Side-chain substitutions in a minibinder against a DinB-like protein

The target is a DinB-like domain-containing protein from unclassified Roseivirga.

Target sequence: MKKLNKIFLVLCLIAIGSLNTKAQGIKQSDLAGAWQNMTNMFLTTTKAMPAEHFTFQPTKEVASFGGLVGHTIGANYLFGPTVNAPKVDRPSFDDSNKKDVVAAMEASFKYINDAIANLSDSDLSQEVDWFGSKMPRLKAILSLTDHIEREYGKVITYARLKGVTPAGGRGW

Starting binder: DLSAKELTQIVVNIYLYFPDDWDEEYYDLAKKALKKVKKSSSKEMSKEEKKSYISMLKDIIKDVKKFLKR

Here is the predicted structure of the unmutated complex.
């Protein structure tokens, strides 16, 4: 009876471990889809913001709308090589100018999208250096996606303050 | 006494997650990290790591300097 209980406990621990492994089976196509969905919403809302509001600051302590978006664009180029993008010079643009910002945003989102699209599923487990933190490439890509989502949360608020309905909805 | 990599990790985390808190102290921290990376031995950081970290930290410093002027 005690041997049978120990065997049952071990089998339960193995099954629990297997469930945890399945919960982390993220594929490249999942990351590419998440990136494309988030960047499509981000771009749609940015295009909907009137040009005169690219200098808008909710308070003087925070970035303007154009500055917020410009930081997001710049971060993509800084971390792009870590997630598989070629190292390129960061574009220079006027973050108060809507046309310049939208063009730079399209380019930066494509830059990361192409980097993800060129990965195999096995490439996701390769160790990369997130500037002082060793991690699987999967986690580095999620960190960059997390940054985009965090910045889009601010974009939603800026848009709503100017009467713009942000992109997104129940299409989760 | 933080290593070049540890200090860079702190600078990077603040860059990504706290951009509205880029003050003079953070600007000085980013410059300190750049200086440490430039002085790192080949045992501490490979040539490729140094080039990558220097490029990243220079861009961070540029962005923080722009933010401080707003």
């Amino acid at each position: 009876m005690k041997k049978l209980n120990k065997i049952f406990l071990v089998l339960c621990l193995i099954a629990i471990g297997s469930l945890n492994t399945k919960a982390q089976g993220i594929k490249q196509s999942d990351l590419a889809g998440a990136w494309q969905n988030m960047t499509n919403m981000f771009l749609t809302t940015t295009k909907a913001m009137p040009a005169e509001h690219f200098t808008f600051q909710p308070t003087k302590e925070v970035a303007s709308f154009g500055g917020l978006v410009g930081h997001t664009i710049g971060a993509n180029y800084l971390f792009g090589p870590t997630v598989n993008a070629p190292k390129v010079d960061r574009p220079s643009f006027d973050d108060s100018n809507k046309k310049d910002v939208v063009a730079a945003m399209e380019a930066s989102f494509k830059y990361i999208n192409d980097a993800i699209a060129n990965l195999s599923d096995s490439d996701l487990s390769q160790e990369v250096d997130w500037f002082g933190s060793k991690m699987p490439r999967l986690k580095a890509i999620l960190s960059l996606t997390d940054h985009i989502e965090r910045e889009y949360g601010k974009v939603i608020t800026y848009a709503r303050l100017k009467g713009v309905t942000p992109a997104g909805g129940r299409g989760w | 006494d933080l290593s070049a990599k540890e200090l860079t990790q702190i600078v990077v985390n603040i860059y990504l997650y706290f951009p509205d808190d880029w003050d003079e102290e953070y600007y000085d921290l980013a410059k300190k990290a750049l200086k440490k990376v430039k002085k790192s031995s080949s045992k501490e950081m490979s040539k490729e790591e140094k080039k990558s970290y220097i490029s990243m930290l220079k861009d961070i410093i540029k962005d923080v300097k722009k933010f401080l002027k707003r």

All structures and binding effects here are computed rather than measured, and may be mistaken.

The first variant changes binder Lys66 to Glu in helix 3 and Arg70 to Leu at the C-terminus. By the model, it is less likely to bind than the starting design, which remains the current lead. Lys66 forms a salt bridge with target Asp95, and Arg70 hydrogen-bonds to the backbone of target Glu61. Neither replacement can do the same, though the variant's placement is too uncertain to assign blame.

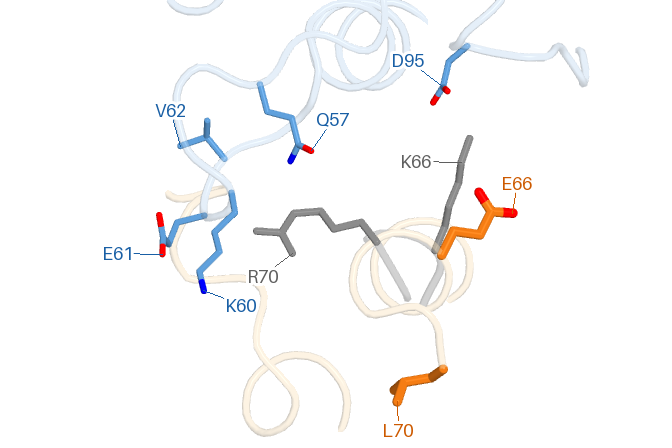
Lys66 to Glu and Arg70 to Leu, laid onto the earlier pose near target Glu61 and Asp95, with old side chains gray, new ones orange and target residues blue. Only one of the repeated predictions is pictured each time, with dashes for its possible hydrogen bonds; some don't hold up in repeat predictions, and the text doesn't count them.

Changing binder Tyr53 to Leu in helix 3, with Arg70 to Lys, makes predicted binding far less likely. Tyr53 lies against target Asp129 and Phe131 and hydrogen-bonds to Asp129 and the Gly132 backbone. Leucine lacks both ring and hydroxyl, a plausible cause, but no reliable complex emerges to confirm it.

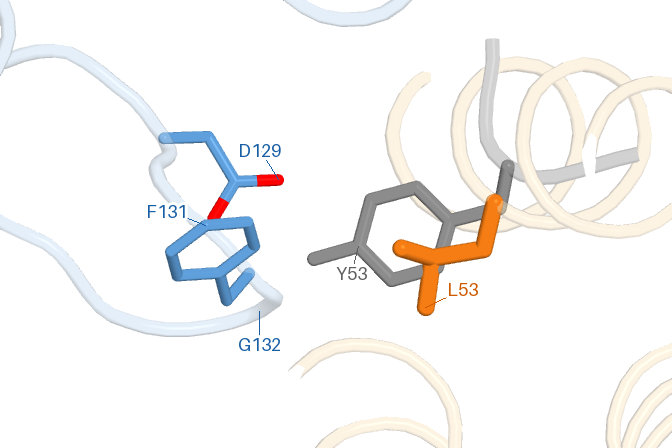
Tyr53 to Leu, with target Asp129, Phe131 and Gly132.

With Asp59 to Asn alone, in helix 3, the model finds the binder more likely to bind, and this becomes the current lead. Asparagine keeps aspartate's packing against target Leu78 and Arg90, exchanging the salt bridge to Arg90 for a hydrogen bond. A short, neutral amide may be easier to bury beside a leucine.

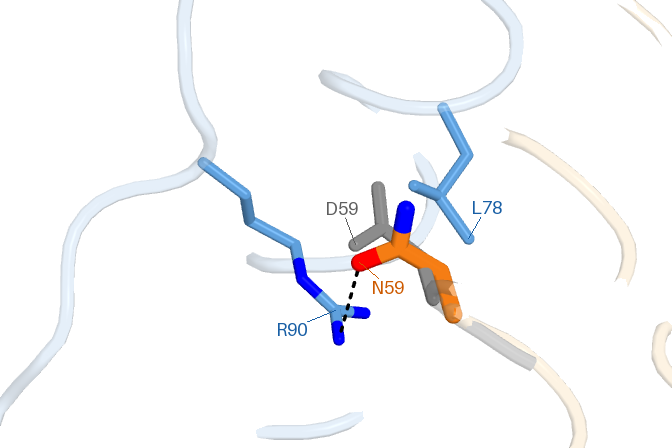
Asp59 to Asn, with target Leu78 and Arg90.

Next come binder Tyr17 to Arg in helix 1 and Ser52 to Asp in helix 3. Modelled binding becomes more likely, and both are kept. Arg17 rests against target Arg150 as the tyrosine did, despite their like charges, and adds a salt bridge to target Asp146. Ser52 only grazed target Phe131, whereas Asp52 pairs with target Lys87. Either new ion pair could contribute.

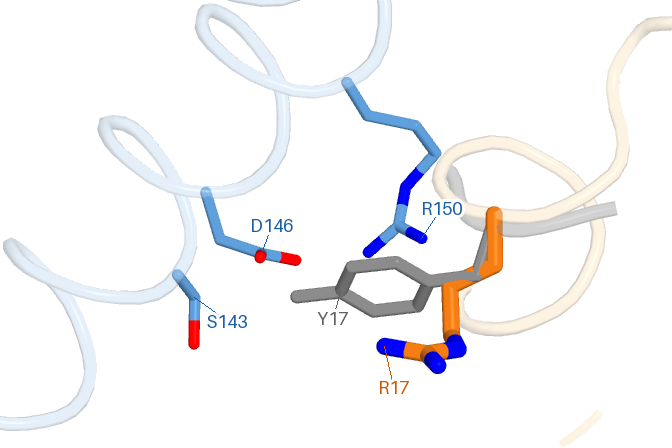
Tyr17 to Arg, with target Ser143, Asp146 and Arg150.

A variant with binder Pro19 to Arg, in the loop after helix 1, and Met56 to Lys in helix 3 is much less likely to bind, by the model. Pro19 contacts target His71, while Met56 nestles against target Leu78, Phe79 and Phe131. The variant finds no dependable position, but placing a charge on that hydrophobic patch is probably costly.

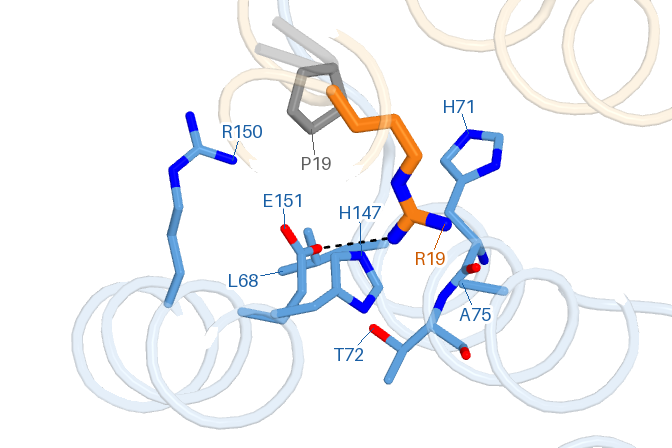
Pro19 to Arg, with target residues including His71, His147, Arg150 and Glu151.

Binder Gln9 to Asn in helix 1 and Lys62 to Glu in helix 3 together raise the computed likelihood of binding and join the current lead. Like Gln9, Asn9 makes a backbone-to-backbone hydrogen bond with target Phe131, but its shorter side chain also bonds to the backbone of target Trp130 and Phe131. Lys62 had no lasting partner, and Glu62 just brushes target Arg90. The added hydrogen bonds are the more evident explanation, though neither substitution is tested alone.

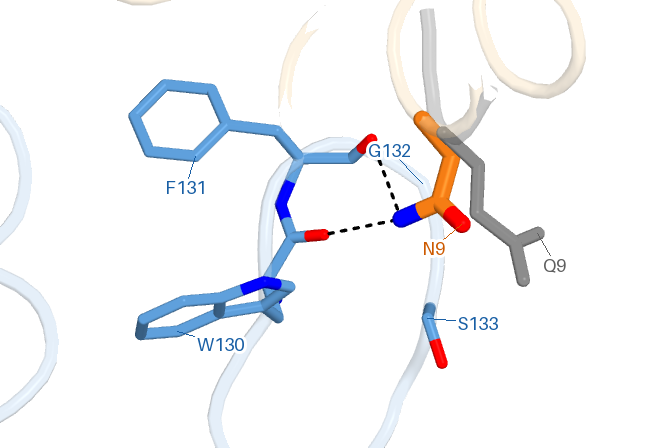
Gln9 to Asn, with target Trp130, Phe131, Gly132 and Ser133.

The binder next takes Lys5 to Glu and Tyr15 to Glu in helix 1, plus Asp52 to Glu. The model rates it far less likely to bind and cannot place it with confidence. Lys5 has only marginal contact, and Asp52 pairs with target Lys87, but Tyr15 spans target His71, Ala75, Leu78 and Phe79. A carboxylate seems a poor replacement on this largely nonpolar surface.

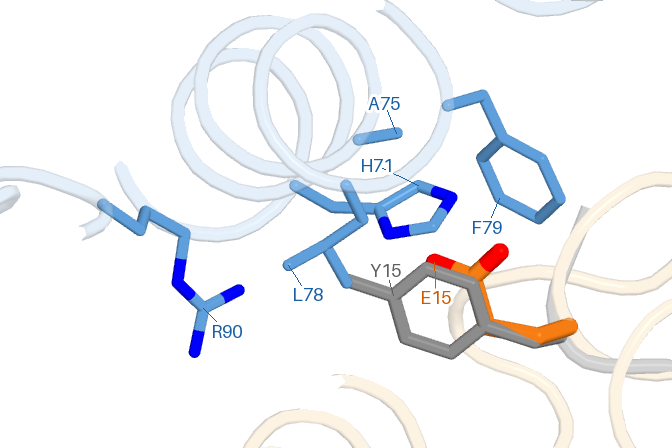
Tyr15 to Glu, laid onto the earlier pose, with target His71, Ala75, Leu78, Phe79 and Arg90.

Combining binder Leu16 to Thr in helix 1 with Asn59 to Glu and Asp63 to Glu in helix 3 sharply lowers the predicted chance of binding. The smaller Thr16 still touches target Phe79 and His147 but loses Trp130 and a backbone hydrogen bond to Arg150. Glu59 keeps target Leu78 but lets go of Arg90. Glu63 retains the salt bridge to Arg90 and adds a hydrogen bond to target His71, apparently too little compensation.

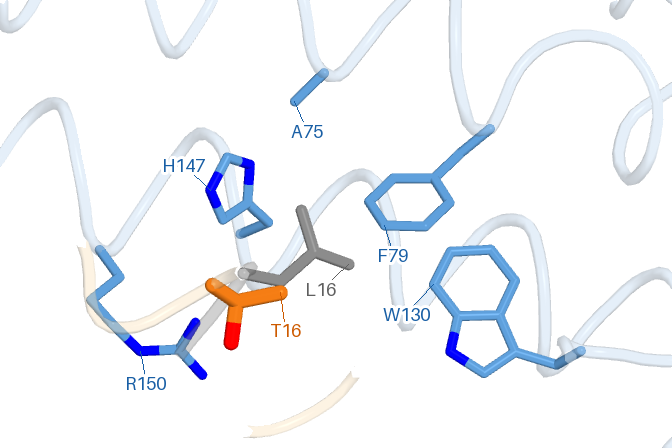
Leu16 to Thr, with target Ala75, Phe79, Trp130, His147 and Arg150.

On its own, binder Asp52 to Asn leaves the design far less likely to bind in the model. The salt bridge to target Lys87 becomes a hydrogen bond, and binder Glu48 loses its own bridge to that lysine. The same substitution helped at position 59, but here the charge itself appears to matter.

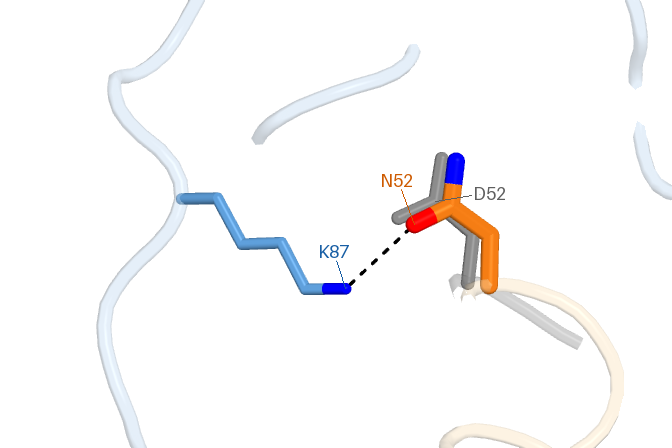
Asp52 to Asn, with target Lys87.

Binder Tyr15 to Leu with Met56 to Trp yields a variant the model considers much less likely to bind. Both original residues cover target Leu78 and Phe79. Leucine may cover too little and tryptophan may crowd the site, suggesting that shape matters as well as hydrophobicity, although no trustworthy complex is available to check.

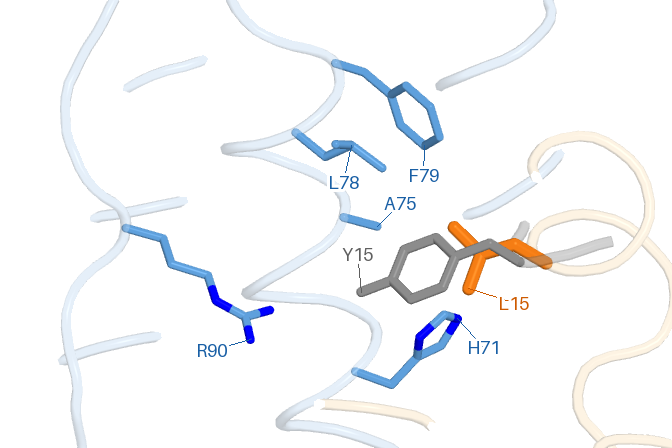
Tyr15 to Leu, with target His71, Ala75, Leu78, Phe79 and Arg90.

Another variant pairs binder Thr8 to Leu in helix 1 with Phe18 to Gly and Pro19 to Thr in the following loop. It is more likely to bind, by the model, and becomes the current lead. Leu8 packs against target Phe131, which threonine scarcely reached. Gly18 removes a ring with no steady partner, and Thr19 rests on target His71, where the proline by now only skimmed target Lys154. Binder Tyr15 gains a hydrogen bond to target Arg90, while Asn9 gives up some contacts. Added nonpolar packing and a more pliable loop may both help.

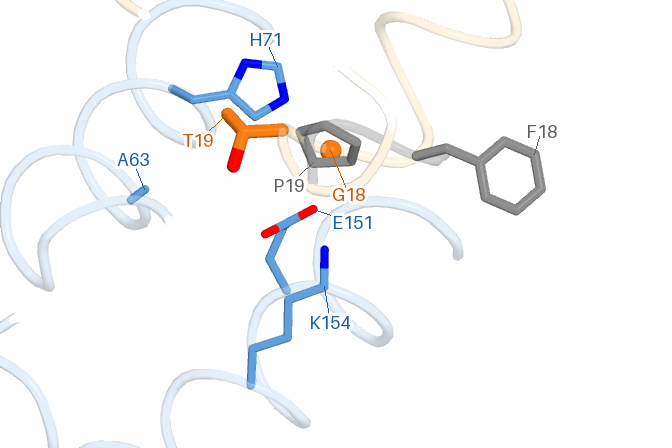
Phe18 to Gly and Pro19 to Thr, with the old binder laid onto the new pose near target Ala63, His71, Glu151 and Lys154.

When binder Asn9 to Leu accompanies Met56 to Ile, the computed likelihood of binding falls steeply. Leu9 cannot make asparagine's hydrogen bond to the backbone of target Trp130, and binder Asn13 also loses its bond to that residue. Ile56 keeps target Phe79 and Phe131 but misses Leu78, perhaps because it lacks methionine's reach.

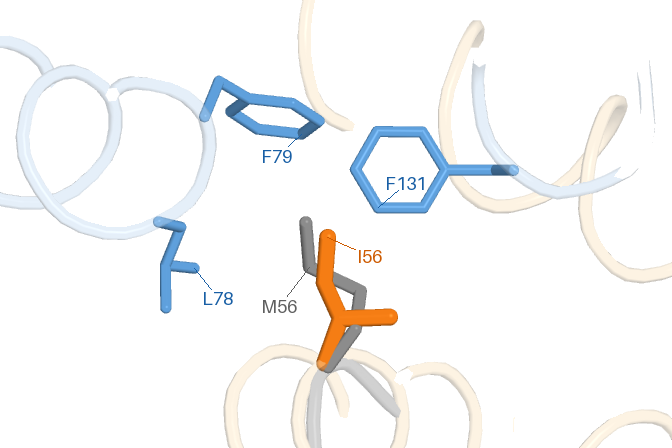
Met56 to Ile, with target Leu78, Phe79 and Phe131.

The binder substitutions Leu16 to Tyr, Asn59 to Pro and Phe67 to Val, the latter two in helix 3, make binding far less likely by the model. Tyr16 keeps most of leucine's neighbours but loses target His147. Pro59 drops the contacts with target Arg90 and may distort the helix, while Val67 no longer reaches target Ala63. Any of these could account for the decline.

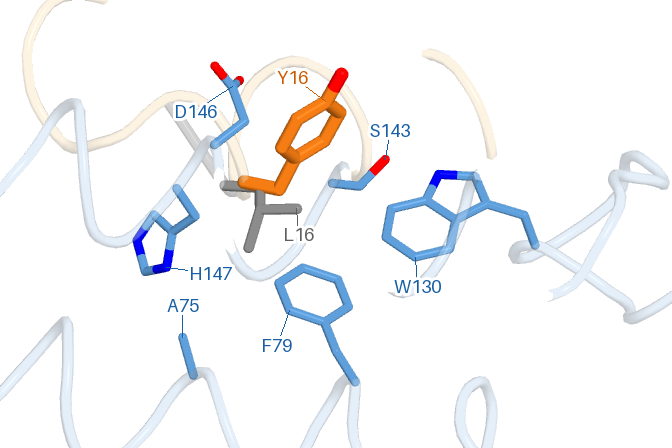
Leu16 to Tyr, with target residues including Phe79, Trp130, Ser143 and His147.

With Asp20 to Gln in the loop, Tyr53 to Trp and Phe67 to Leu, the binder is predicted to be less likely to bind. Gln20 trades a salt bridge with target Lys154 for a hydrogen bond. Trp53 still lies on target Phe131 but lacks tyrosine's bonds to Asp129 and Gly132. Leu67 preserves the contact with target Ala63, so the lost polar interactions are the likelier cause.

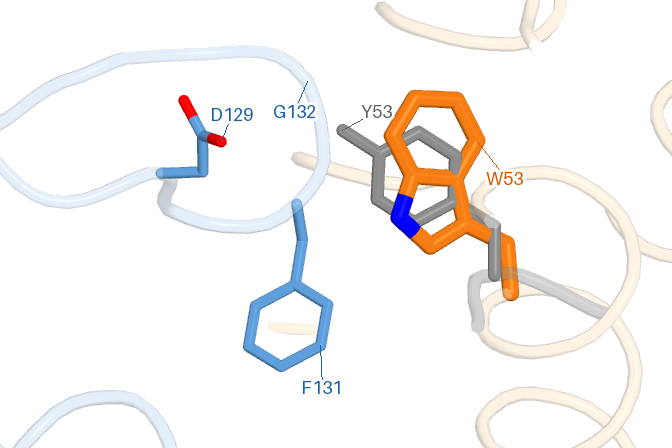
Tyr53 to Trp, with target Asp129, Phe131 and Gly132.

Binder Glu62 to His leaves the modelled chance of binding essentially unchanged, and the current lead keeps its glutamate. Both side chains only graze target Arg90, suggesting that this position needs no negative charge.

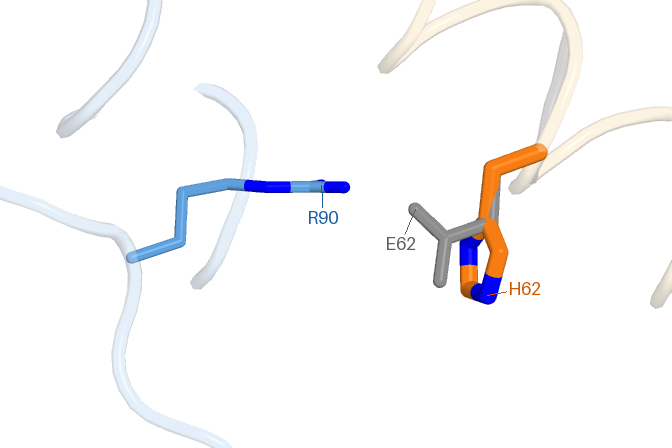
Glu62 to His, with target Arg90.

The best design therefore carries Thr8 to Leu, Gln9 to Asn, Tyr17 to Arg, Phe18 to Gly, Pro19 to Thr, Ser52 to Asp, Asp59 to Asn and Lys62 to Glu. By the model, it is far more likely to bind than the starting design. Its interface is confidently predicted, though Arg17's salt bridge to target Asp146 does not persist.

Final binder: DLSAKELLNIVVNIYLRGTDDWDEEYYDLAKKALKKVKKSSSKEMSKEEKKDYISMLKNIIEDVKKFLKR

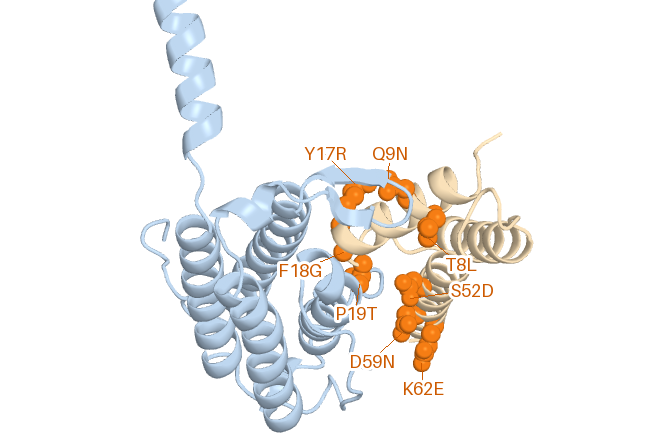
The whole final complex, with the target pale blue, the binder pale orange and side chains that differ from the start as orange spheres.

The predictions favor a binder that covers target Leu78, Phe79, Trp130 and Phe131 with well-fitted, uncharged side chains: leucines at 8 and 16, valine at 12, tyrosine at 15 and methionine at 56. Around this core, they favor binder Tyr53 and Asn9 hydrogen-bonding to the target segment from Asp129 to Gly132. The clearest evidence, from single substitutions, supports a negative charge at binder position 52 facing target Lys87 and a short, neutral amide at 59 beside target Leu78 and Arg90. At the edges, binder Asp20, Asp63 and Lys66 complement target Lys154, Arg90 and Asp95, while position 62 appears tolerant. The model argues against neutralizing Asp52 and, less certainly because the substitutions came in groups, against putting charges in the core, reshaping residues 15, 16 or 56, or removing the hydroxyl of Tyr53.